User: The target is a STAS domain-containing protein from an unclassified Streptomyces, and the binder is a nanobody. The interfaces are built by a model, and each binding effect is predicted from them, not measured.
Target sequence: MSYDQPRIEVLLDQDEVRVVVLSGEFDIDNVEPVREVLTAAARDGVRRVVDVTRLVFADSSLLTTLLASRRDGPLVLAGPVPPQFAQLLRLSSAESVLEIAPTLDDARSFRPSPRRDP
Starting nanobody: QVQLQESGGGLVQAGGSLRLSCTASGRNILFVQYGWFRQAPGKEREFVATVGFSGRTTDYADSVKGRFTISRDNAKNTVYLQMNSLKPEDTAVYYCAADNGVWNRNPENYEYWGQGTQVTVSS

In silico complex, binder last:
Amino acid sequence: MSYDQPRIEVLLDQDEVRVVVLSGEFDIDNVEPVREVLTAAARDGVRRVVDVTRLVFADSSLLTTLLASRRDGPLVLAGPVPPQFAQLLRLSSAESVLEIAPTLDDARSFRPSPRRDP
Amino acid sequence: QVQLQESGGGLVQAGGSLRLSCTASGRNILFVQYGWFRQAPGKEREFVATVGFSGRTTDYADSVKGRFTISRDNAKNTVYLQMNSLKPEDTAVYYCAADNGVWNRNPENYEYWGQGTQVTVSS
């Protein structure tokens, strides 16, 4: 069985936005660096975008890592979401709790609304 | 257009110490992983040490464990290799490497490389 090596690219591209690009396959053996990168971005006070378009495979360990990272601040995923990961999100009902933008550009522009009485 | 530039190499007596530095420039990215590799004349490039994004996950070749220490400073986009108790067998060109892959001893998996710095240990 031959899968792509997991890769994490951290872009310091624009003011106040940190883009983390995930490529390849993620499971329990390699998700800790994802947590480290997202925690560092939160401590830096930047908006966090996770580009998931290049994921080949992800299991519940990556999903749990992304969900847990929301404790440290807002997190937006940039799509299109690959089919395998989209199925994981649907089966876990995570689509209703994660902010997912259709494209990286949309995600970079996304600003979480301040919570106010609707 | 990423460039890695090593410094700190030189000639040293056996038992001595050197500190190598490598600074990444060119693009505004933080690499998930840095590594040091070395190549002696007539030999293949070999793994020396690697360090993960936070600086806490490290790995060393058996031949240098306990003598060499890798570290990184993300604010300066710099990785270091502290080399203590140097032996003539440590003589080589030392290369800094950077990649966005998750922990890897294999030089073929590193995308960016420095030009190398010579370390010569005389007895």
């Amino acid at each position: 069985m031959s899968y792509d090596q997991p890769r994490i690219e951290v872009l310091l591209d624009q003011d106040e936005v940190r883009v983390v690009v995930l490529s390849g396959e993620f499971d329990i053996d390699n998700v800790e660096p994802v947590r480290e990168v997202l925690t560092a971005a939160a401590r830096d006070g930047v908006r966090r975008v996770v580009d998931v378009t290049r994921l080949v495979f992800a299991d519940s360990s990556l999903l749990t890592t992304l969900l847990a990272s929301r404790r440290d601040g807002p997190l937006v995923l940039a799509g299109p979401v690959p089919p395998q990961f989209a199925q994981l999100l649907r089966l876990s009902s995570a689509e209703s709790v994660l902010e997912i933008a259709p494209t990286l550009d949309d995600a970079r522009s996304f600003r979480p609304s301040p919570r106010r009485d609707p | 257009q990423v460039q890695l530039q090593e410094s700190g190499g030189g000639l040293v007596q056996a038992g001595g110490s050197l500190r190598l530095s490598c600074t990444a420039s060119g693009r505004n990215i933080l690499f998930v992983q840095y590594g040091w590799f070395r190549q002696a004349p007539g030999k293949e490039r070999e793994f020396v040490a690697t360090v993960g994004f936070s600086g806490r996950t490290t790995d060393y070749a058996d031949s240098v464990k306990g003598r060499f220490t890798i570290s990184r400073d993300n604010a300066k986009n710099t990785v270091y290799l502290q080399m203590n108790s140097l032996k003539p067998e440590d003589t080589a060109v030392y290369y800094c490497a950077a990649d966005n892959g998750v922990w890897n001893r294999n030089p073929e998996n590193y995308e960016y490389w420095g030009q190398g710095t010579q370390v010569t240990v005389s007895s």
Take I29F first. Position 29 is in CDR1, counting straight along the chain. What does the larger, aromatic side chain do?

Advisor: Predicted binding is essentially unchanged, so the starting design remains the running best. The binder's I29 packs against the target's L11, and F29 does the same. The model also loses a salt bridge between the binder's R27 and the target's E9, with no clear cost. One greasy side chain probably stands in for another here.

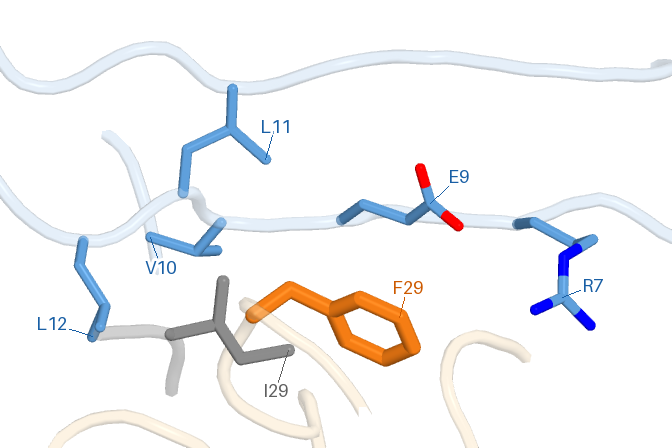
Close-up of I29F, with the old side chain gray, the new one orange and the target's R7, E9, V10, L11 and L12 blue. Here and below, any dashes link polar atoms that lie close in one sampled model; the text follows the consensus of the predictions, so the two can differ.

User: The next round pairs V32N in CDR1 with D99R in CDR3. How does that pair fare?

Advisor: Predicted binding is sharply reduced, and neither mutation is kept. In the running best, V32 packs on the target's I8 and D99 forms a salt bridge with the target's R7. With both changed, the model finds no dependable placement for the new side chains. D99R sets a positive charge where a negative one had faced R7, which probably hurts, but the round can't separate it from V32N.

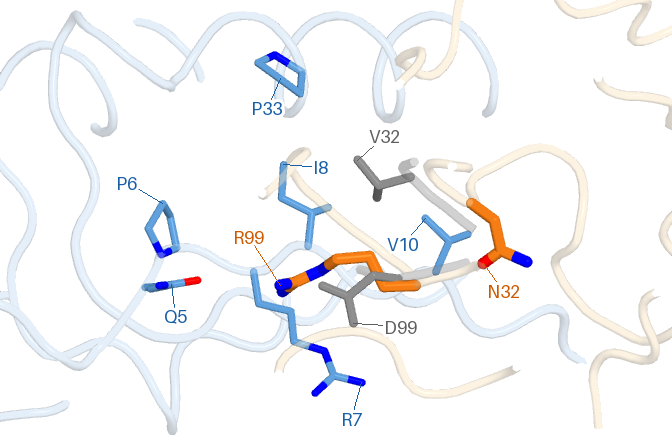
Close-up of V32N and D99R, with the target's Q5, P6, R7, I8, V10 and P33.

User: Now four mutations at once: N28I in CDR1, S54F in CDR2, and N100D and G101T in CDR3. Does the interface absorb them?

Advisor: No. Predicted binding is sharply reduced, and the running best stands. Before the change, the binder's N28 and N100 pair backbone to backbone with the target's L12 and I8, S54 hydrogen-bonds to the target's E36, and G101 only grazes P6 and R7. Afterwards none of the four new residues has a trustworthy position. Phenylalanine can't replace serine's hydrogen bond to E36, a likely part of the loss, though the blame can't be divided.

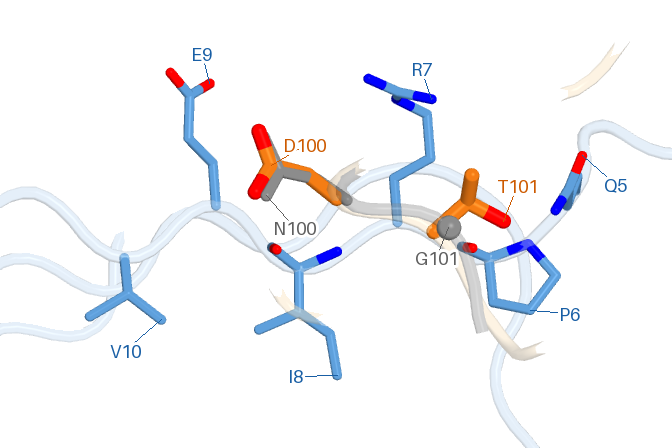
Close-up of N100D and G101T, laid onto the earlier design's pose, with the target's Q5, P6, R7, I8, E9 and V10.

User: Another group of four: N28G, L30R and V32I in CDR1, with D99Y in CDR3. What happens?

Advisor: Predicted binding is sharply reduced again, so all four are dropped. The binder's L30 normally packs on the target's V10 and L12 while its backbone bonds to V10, and D99 holds R7 by charge. The modelled complex loses its definition at all four positions. Arginine at 30 would put a charge among greasy target residues, a plausible contributor, but nothing here isolates it.

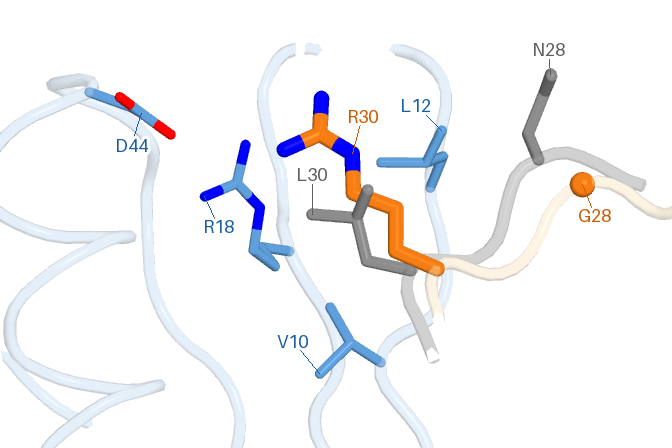
Close-up of N28G and L30R, with the target's V10, L12, R18 and D44.

User: What about a milder-looking set: I29V in CDR1, S54I in CDR2, and V102I and N109S in CDR3?

Advisor: Mild or not, predicted binding is sharply reduced, and the running best doesn't move. I29 had packed on the target's L11, S54 had bonded to E36, V102 had packed on P6 and N30, and N109 had made only slight contact with Q5. None of the replacements can be placed with confidence. Isoleucine at 54 can't hydrogen-bond to E36 through its side chain, which may matter, but four changes arrived together.

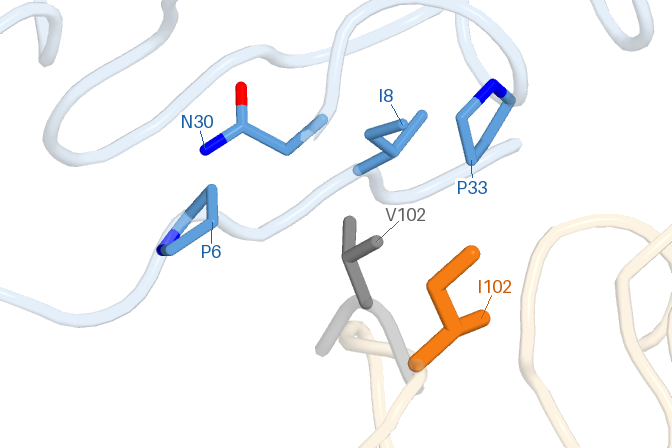
Close-up of V102I, laid onto the earlier design's pose, with the target's P6, I8, N30 and P33.

User: Here is a single mutation, L30F in CDR1. Is an aromatic ring welcome against the target's V10 and L12?

Advisor: Apparently not: predicted binding is reduced, and L30 stays. The leucine packs on both of those target residues, whereas the phenylalanine has no reliable pose. Both side chains are greasy, so the ring's greater size is the likelier problem.

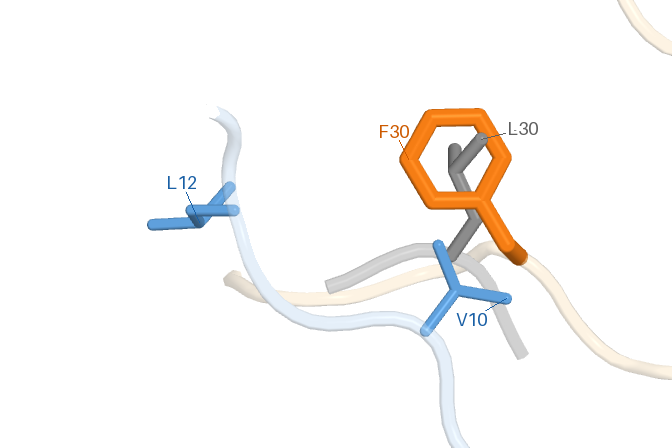
Close-up of L30F, with the target's V10 and L12.

User: And V32L, also alone in CDR1? It adds just one carbon.

Advisor: Even so, predicted binding is sharply reduced, and V32 is retained. The valine packs on the target's I8; the leucine's position is left unresolved. Since leucine is no less greasy, its extra bulk may be what fits poorly, though the contacts don't show why the drop is so large.

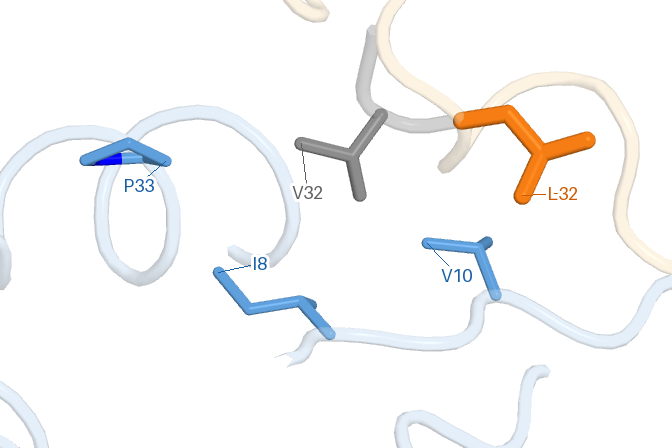
Close-up of V32L, laid onto the earlier design's pose, with the target's I8, V10 and P33.

User: Next is F31P, in CDR1 at a position with no steady contact to the target. Can it matter?

Advisor: It can. Predicted binding is improved, and F31P enters the running best. P31 doesn't touch the target steadily either, so the change is indirect. Elsewhere, the backbone of the binder's F53 and the side chain of T57 now bond to the target's E36, and W103 packs on P33. Against that, the salt bridges R27–E9 and D99–R7 (binder residue first) disappear, as does N100's packing on I8. Such a mixed ledger doesn't fully explain the gain.

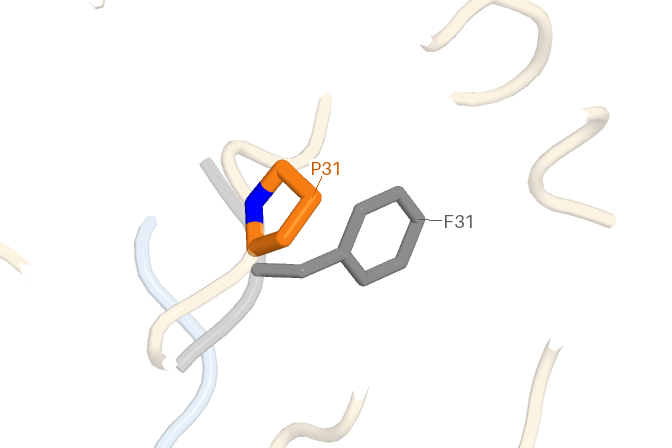
Close-up of F31P, where no target residue is close enough to be drawn.

User: With P31 in place, try G52P in CDR2, near the target's E36.

Advisor: Predicted binding is reduced, and G52 stays. The glycine barely reaches E36, while P52 packs on it. That added contact coincides with the loss of the hydrogen bond from F53's backbone to the same target residue, which may outweigh it.

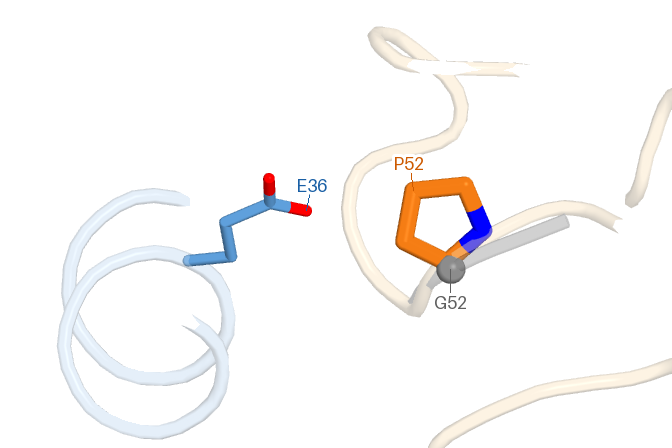
Close-up of G52P, with the target's E36.

User: N28Y in CDR1 comes next. N28 sits against the target's L12. Would tyrosine do as well?

Advisor: Predicted binding is reduced, so N28 remains. The asparagine packs on L12 and pairs with it through the backbone; the model gives tyrosine no settled position. Tyrosine is much larger, and that bulk is a reasonable suspect.

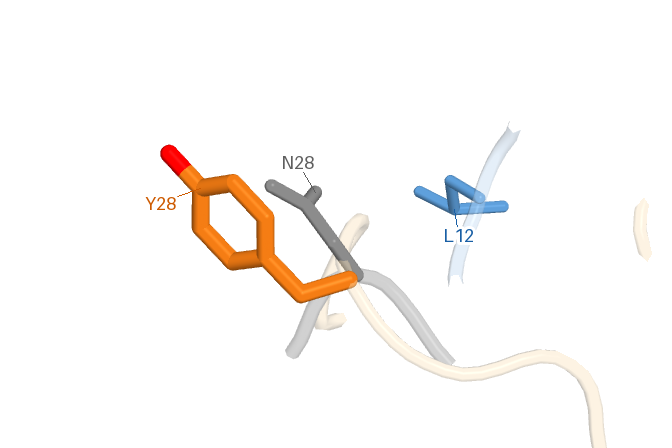
Close-up of N28Y, with the target's L12.

User: Now V32P in CDR1 together with W103Y in CDR3. Which way does the pair go?

Advisor: Predicted binding is reduced, and neither is adopted. V32 had packed on the target's I8 and V37, and P32 keeps only I8. Y103 looks good on contacts: it packs on E32 and P33 and hydrogen-bonds to E36, where W103 packed on P33 alone. The lost V37 contact may weigh more, but this round alone can't assign the cost.

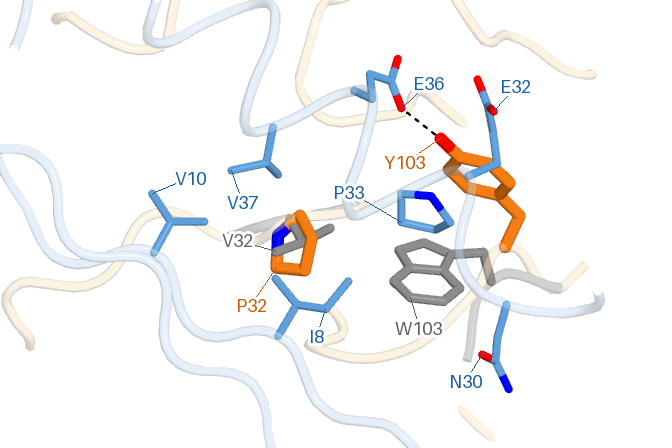
Close-up of V32P and W103Y, with the target's I8, V10, N30, E32, P33, E36 and V37.

User: Turn to F53 in CDR2, which packs on the target's V10, V37 and A40. What does F53N do?

Advisor: Predicted binding is reduced, and F53 is kept. N53 holds the backbone hydrogen bond to E36 but packs only on V37, losing V10 and A40. A small polar side chain is probably a poor match for this greasy patch.

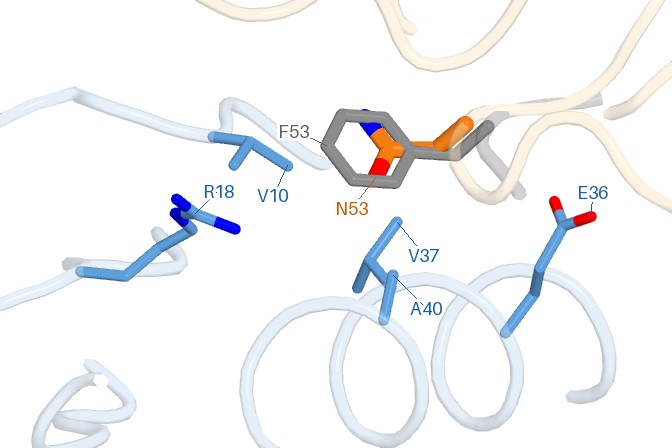
Close-up of F53N, with the target's V10, R18, E36, V37 and A40.

User: And a charged side chain at the same place, F53E?

Advisor: Predicted binding is sharply reduced, a heavier loss than with asparagine, and F53 stays again. E53 has no confident placement. It would bring a negative charge to greasy residues and close to the target's own negative E36, a likely reason for the larger drop.

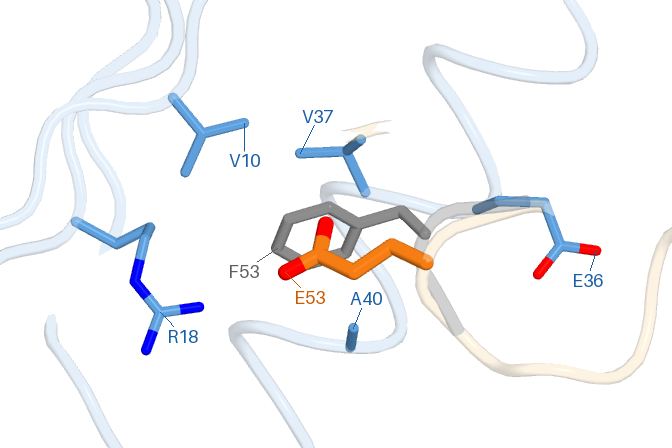
Close-up of F53E, with the target's V10, R18, E36, V37 and A40.

User: V102P, in CDR3, is next. In the running best, V102 only brushes the target's P6.

Advisor: Predicted binding is improved, and V102P joins F31P in the running best. P102 packs on both P6 and N30 of the target, and the binder's I29 gains packing on E9, while L30 gives up its packing on V10. The firmer contact at 102 is the likeliest source of the gain.

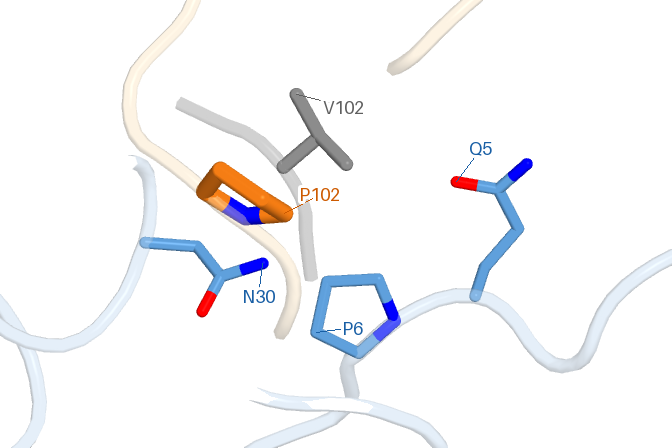
Close-up of V102P, with the target's Q5, P6 and N30.

User: V32P returns, this time alone. Does it do better on this background?

Advisor: No, predicted binding is reduced, and V32 stays. P32 still packs on the target's I8, but the binder's I29 and N100 both lose their packing on E9. Those indirect losses may account for the drop. The result also makes V32P a likely cause of the earlier loss alongside W103Y.

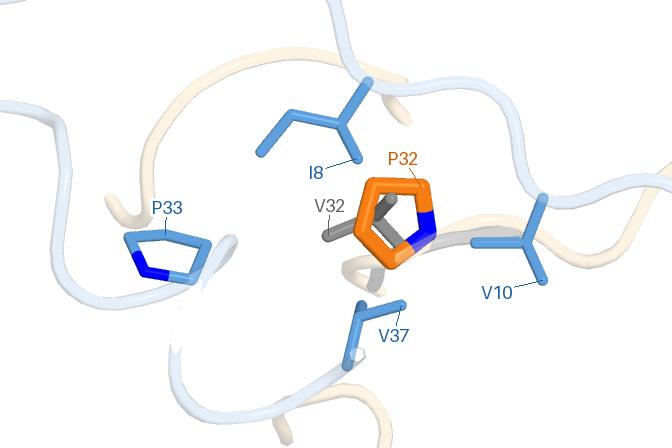
Close-up of V32P, with the target's I8, V10, P33 and V37.

User: Then I29V in CDR1 with R56Y in CDR2. R56 lies near the target's R43, positive against positive.

Advisor: Predicted binding is essentially unchanged, so the running best keeps I29 and R56. V29 trades packing on E9 for faint contact with V10, L11 and L12, and Y56 only skims E36 and R43. Removing the like charge should help, but Y56 gains little contact in its place, and the two effects can't be separated.

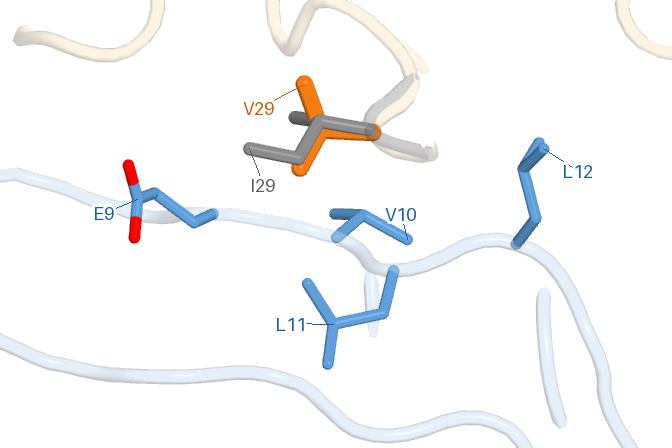
Close-up of I29V, with the target's E9, V10, L11 and L12.

User: W103Y comes back, now with its CDR3 neighbor N104T. What is the result?

Advisor: Predicted binding is improved, and both mutations are carried forward. W103 had packed on the target's E32, P33 and E36. Y103 keeps P33 and E36 and adds a hydrogen bond to E36, which tyrosine's hydroxyl makes possible. Position 104 has no steady contact before or after. The binder's I29 gains L11, while S54 loses its contacts with E36. The tyrosine is the more visible change, but T104's share is unknown.

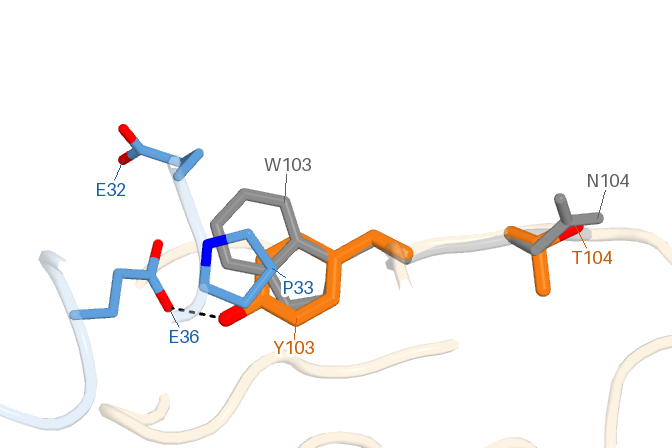
Close-up of W103Y and N104T, with the target's E32, P33 and E36.

User: Last, P31F in CDR1, F53L and R56S in CDR2, and Y110F in CDR3. P31F undoes an earlier gain. Does the set hold up?

Advisor: It does: predicted binding is improved, and all four are kept. L53 still packs on the target's V10 and V37, though not A40. S56 replaces an arginine crowding R43 and lightly touches E36. Positions 31 and 110 have no steady target contact either way. Elsewhere, N28's side chain bonds to L12's backbone and S54 packs on E36 again, while Y103 loses its packing there. Relief of the like charge at 56 may help, but no single mutation can claim the gain.

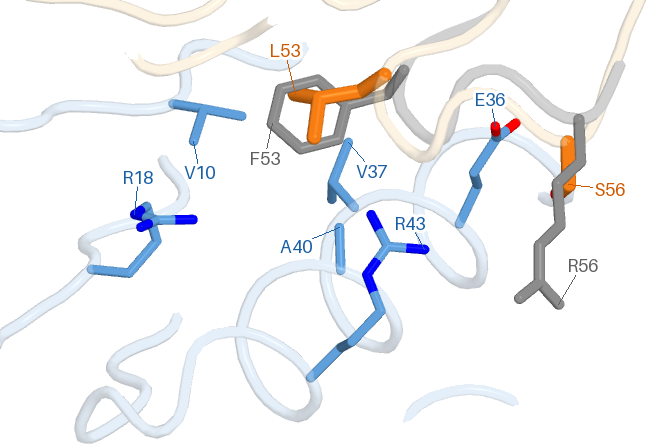
Close-up of F53L and R56S, with the target's V10, R18, E36, V37, A40 and R43.

User: So which design is the overall best, and what does this target want from a binder?

Advisor: The overall best is the one from that last round, with predicted binding far better than the start's. It differs by F53L, R56S, V102P, W103Y, N104T and Y110F; position 31 is back to phenylalanine.
Final nanobody: QVQLQESGGGLVQAGGSLRLSCTASGRNILFVQYGWFRQAPGKEREFVATVGLSGSTTDYADSVKGRFTISRDNAKNTVYLQMNSLKPEDTAVYYCAADNGPYTRNPENFEYWGQGTQVTVSS

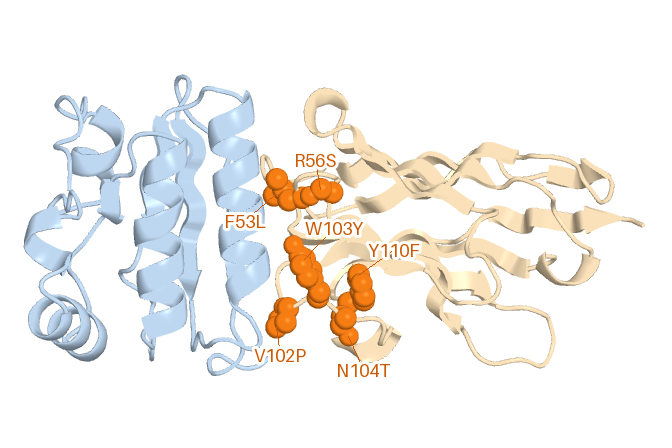
The whole final complex, with the target pale blue, the binder pale orange and the side chains that differ from the start as orange spheres.

The predictions favor a binder that lines up with the target's stretch from R7 to L12 and also reaches E36. In CDR1, N28, L30 and V32 suit L12, V10 and I8. Keep these side chains as they are: Y28, F30, L32 and P32 each lower predicted binding on their own. Position 29 is more forgiving, provided it stays greasy.

In CDR2, position 53 needs a greasy side chain for V10 and V37. Phenylalanine serves, leucine arrived within an improved set, asparagine is worse and glutamate far worse. Serine at 54 and threonine at 57 can hydrogen-bond to E36. Glycine suits 52 better than proline. At 56, a small neutral serine looks preferable to an arginine facing R43, though it was never tested alone.

In CDR3, D99 and E111 offer negative charges to R7, and N100 pairs with I8 through its backbone. Replacements at 54, 99 and 100 failed only in groups, so their individual worth is less certain. Proline at 102 has the clearest support, packing on P6 and N30. Tyrosine at 103 suits P33 and E36, with its credit shared with T104.

Above all, avoid negative charge at 53, extra bulk at 28, 30 and 32, and positive charge close to R7 or R43.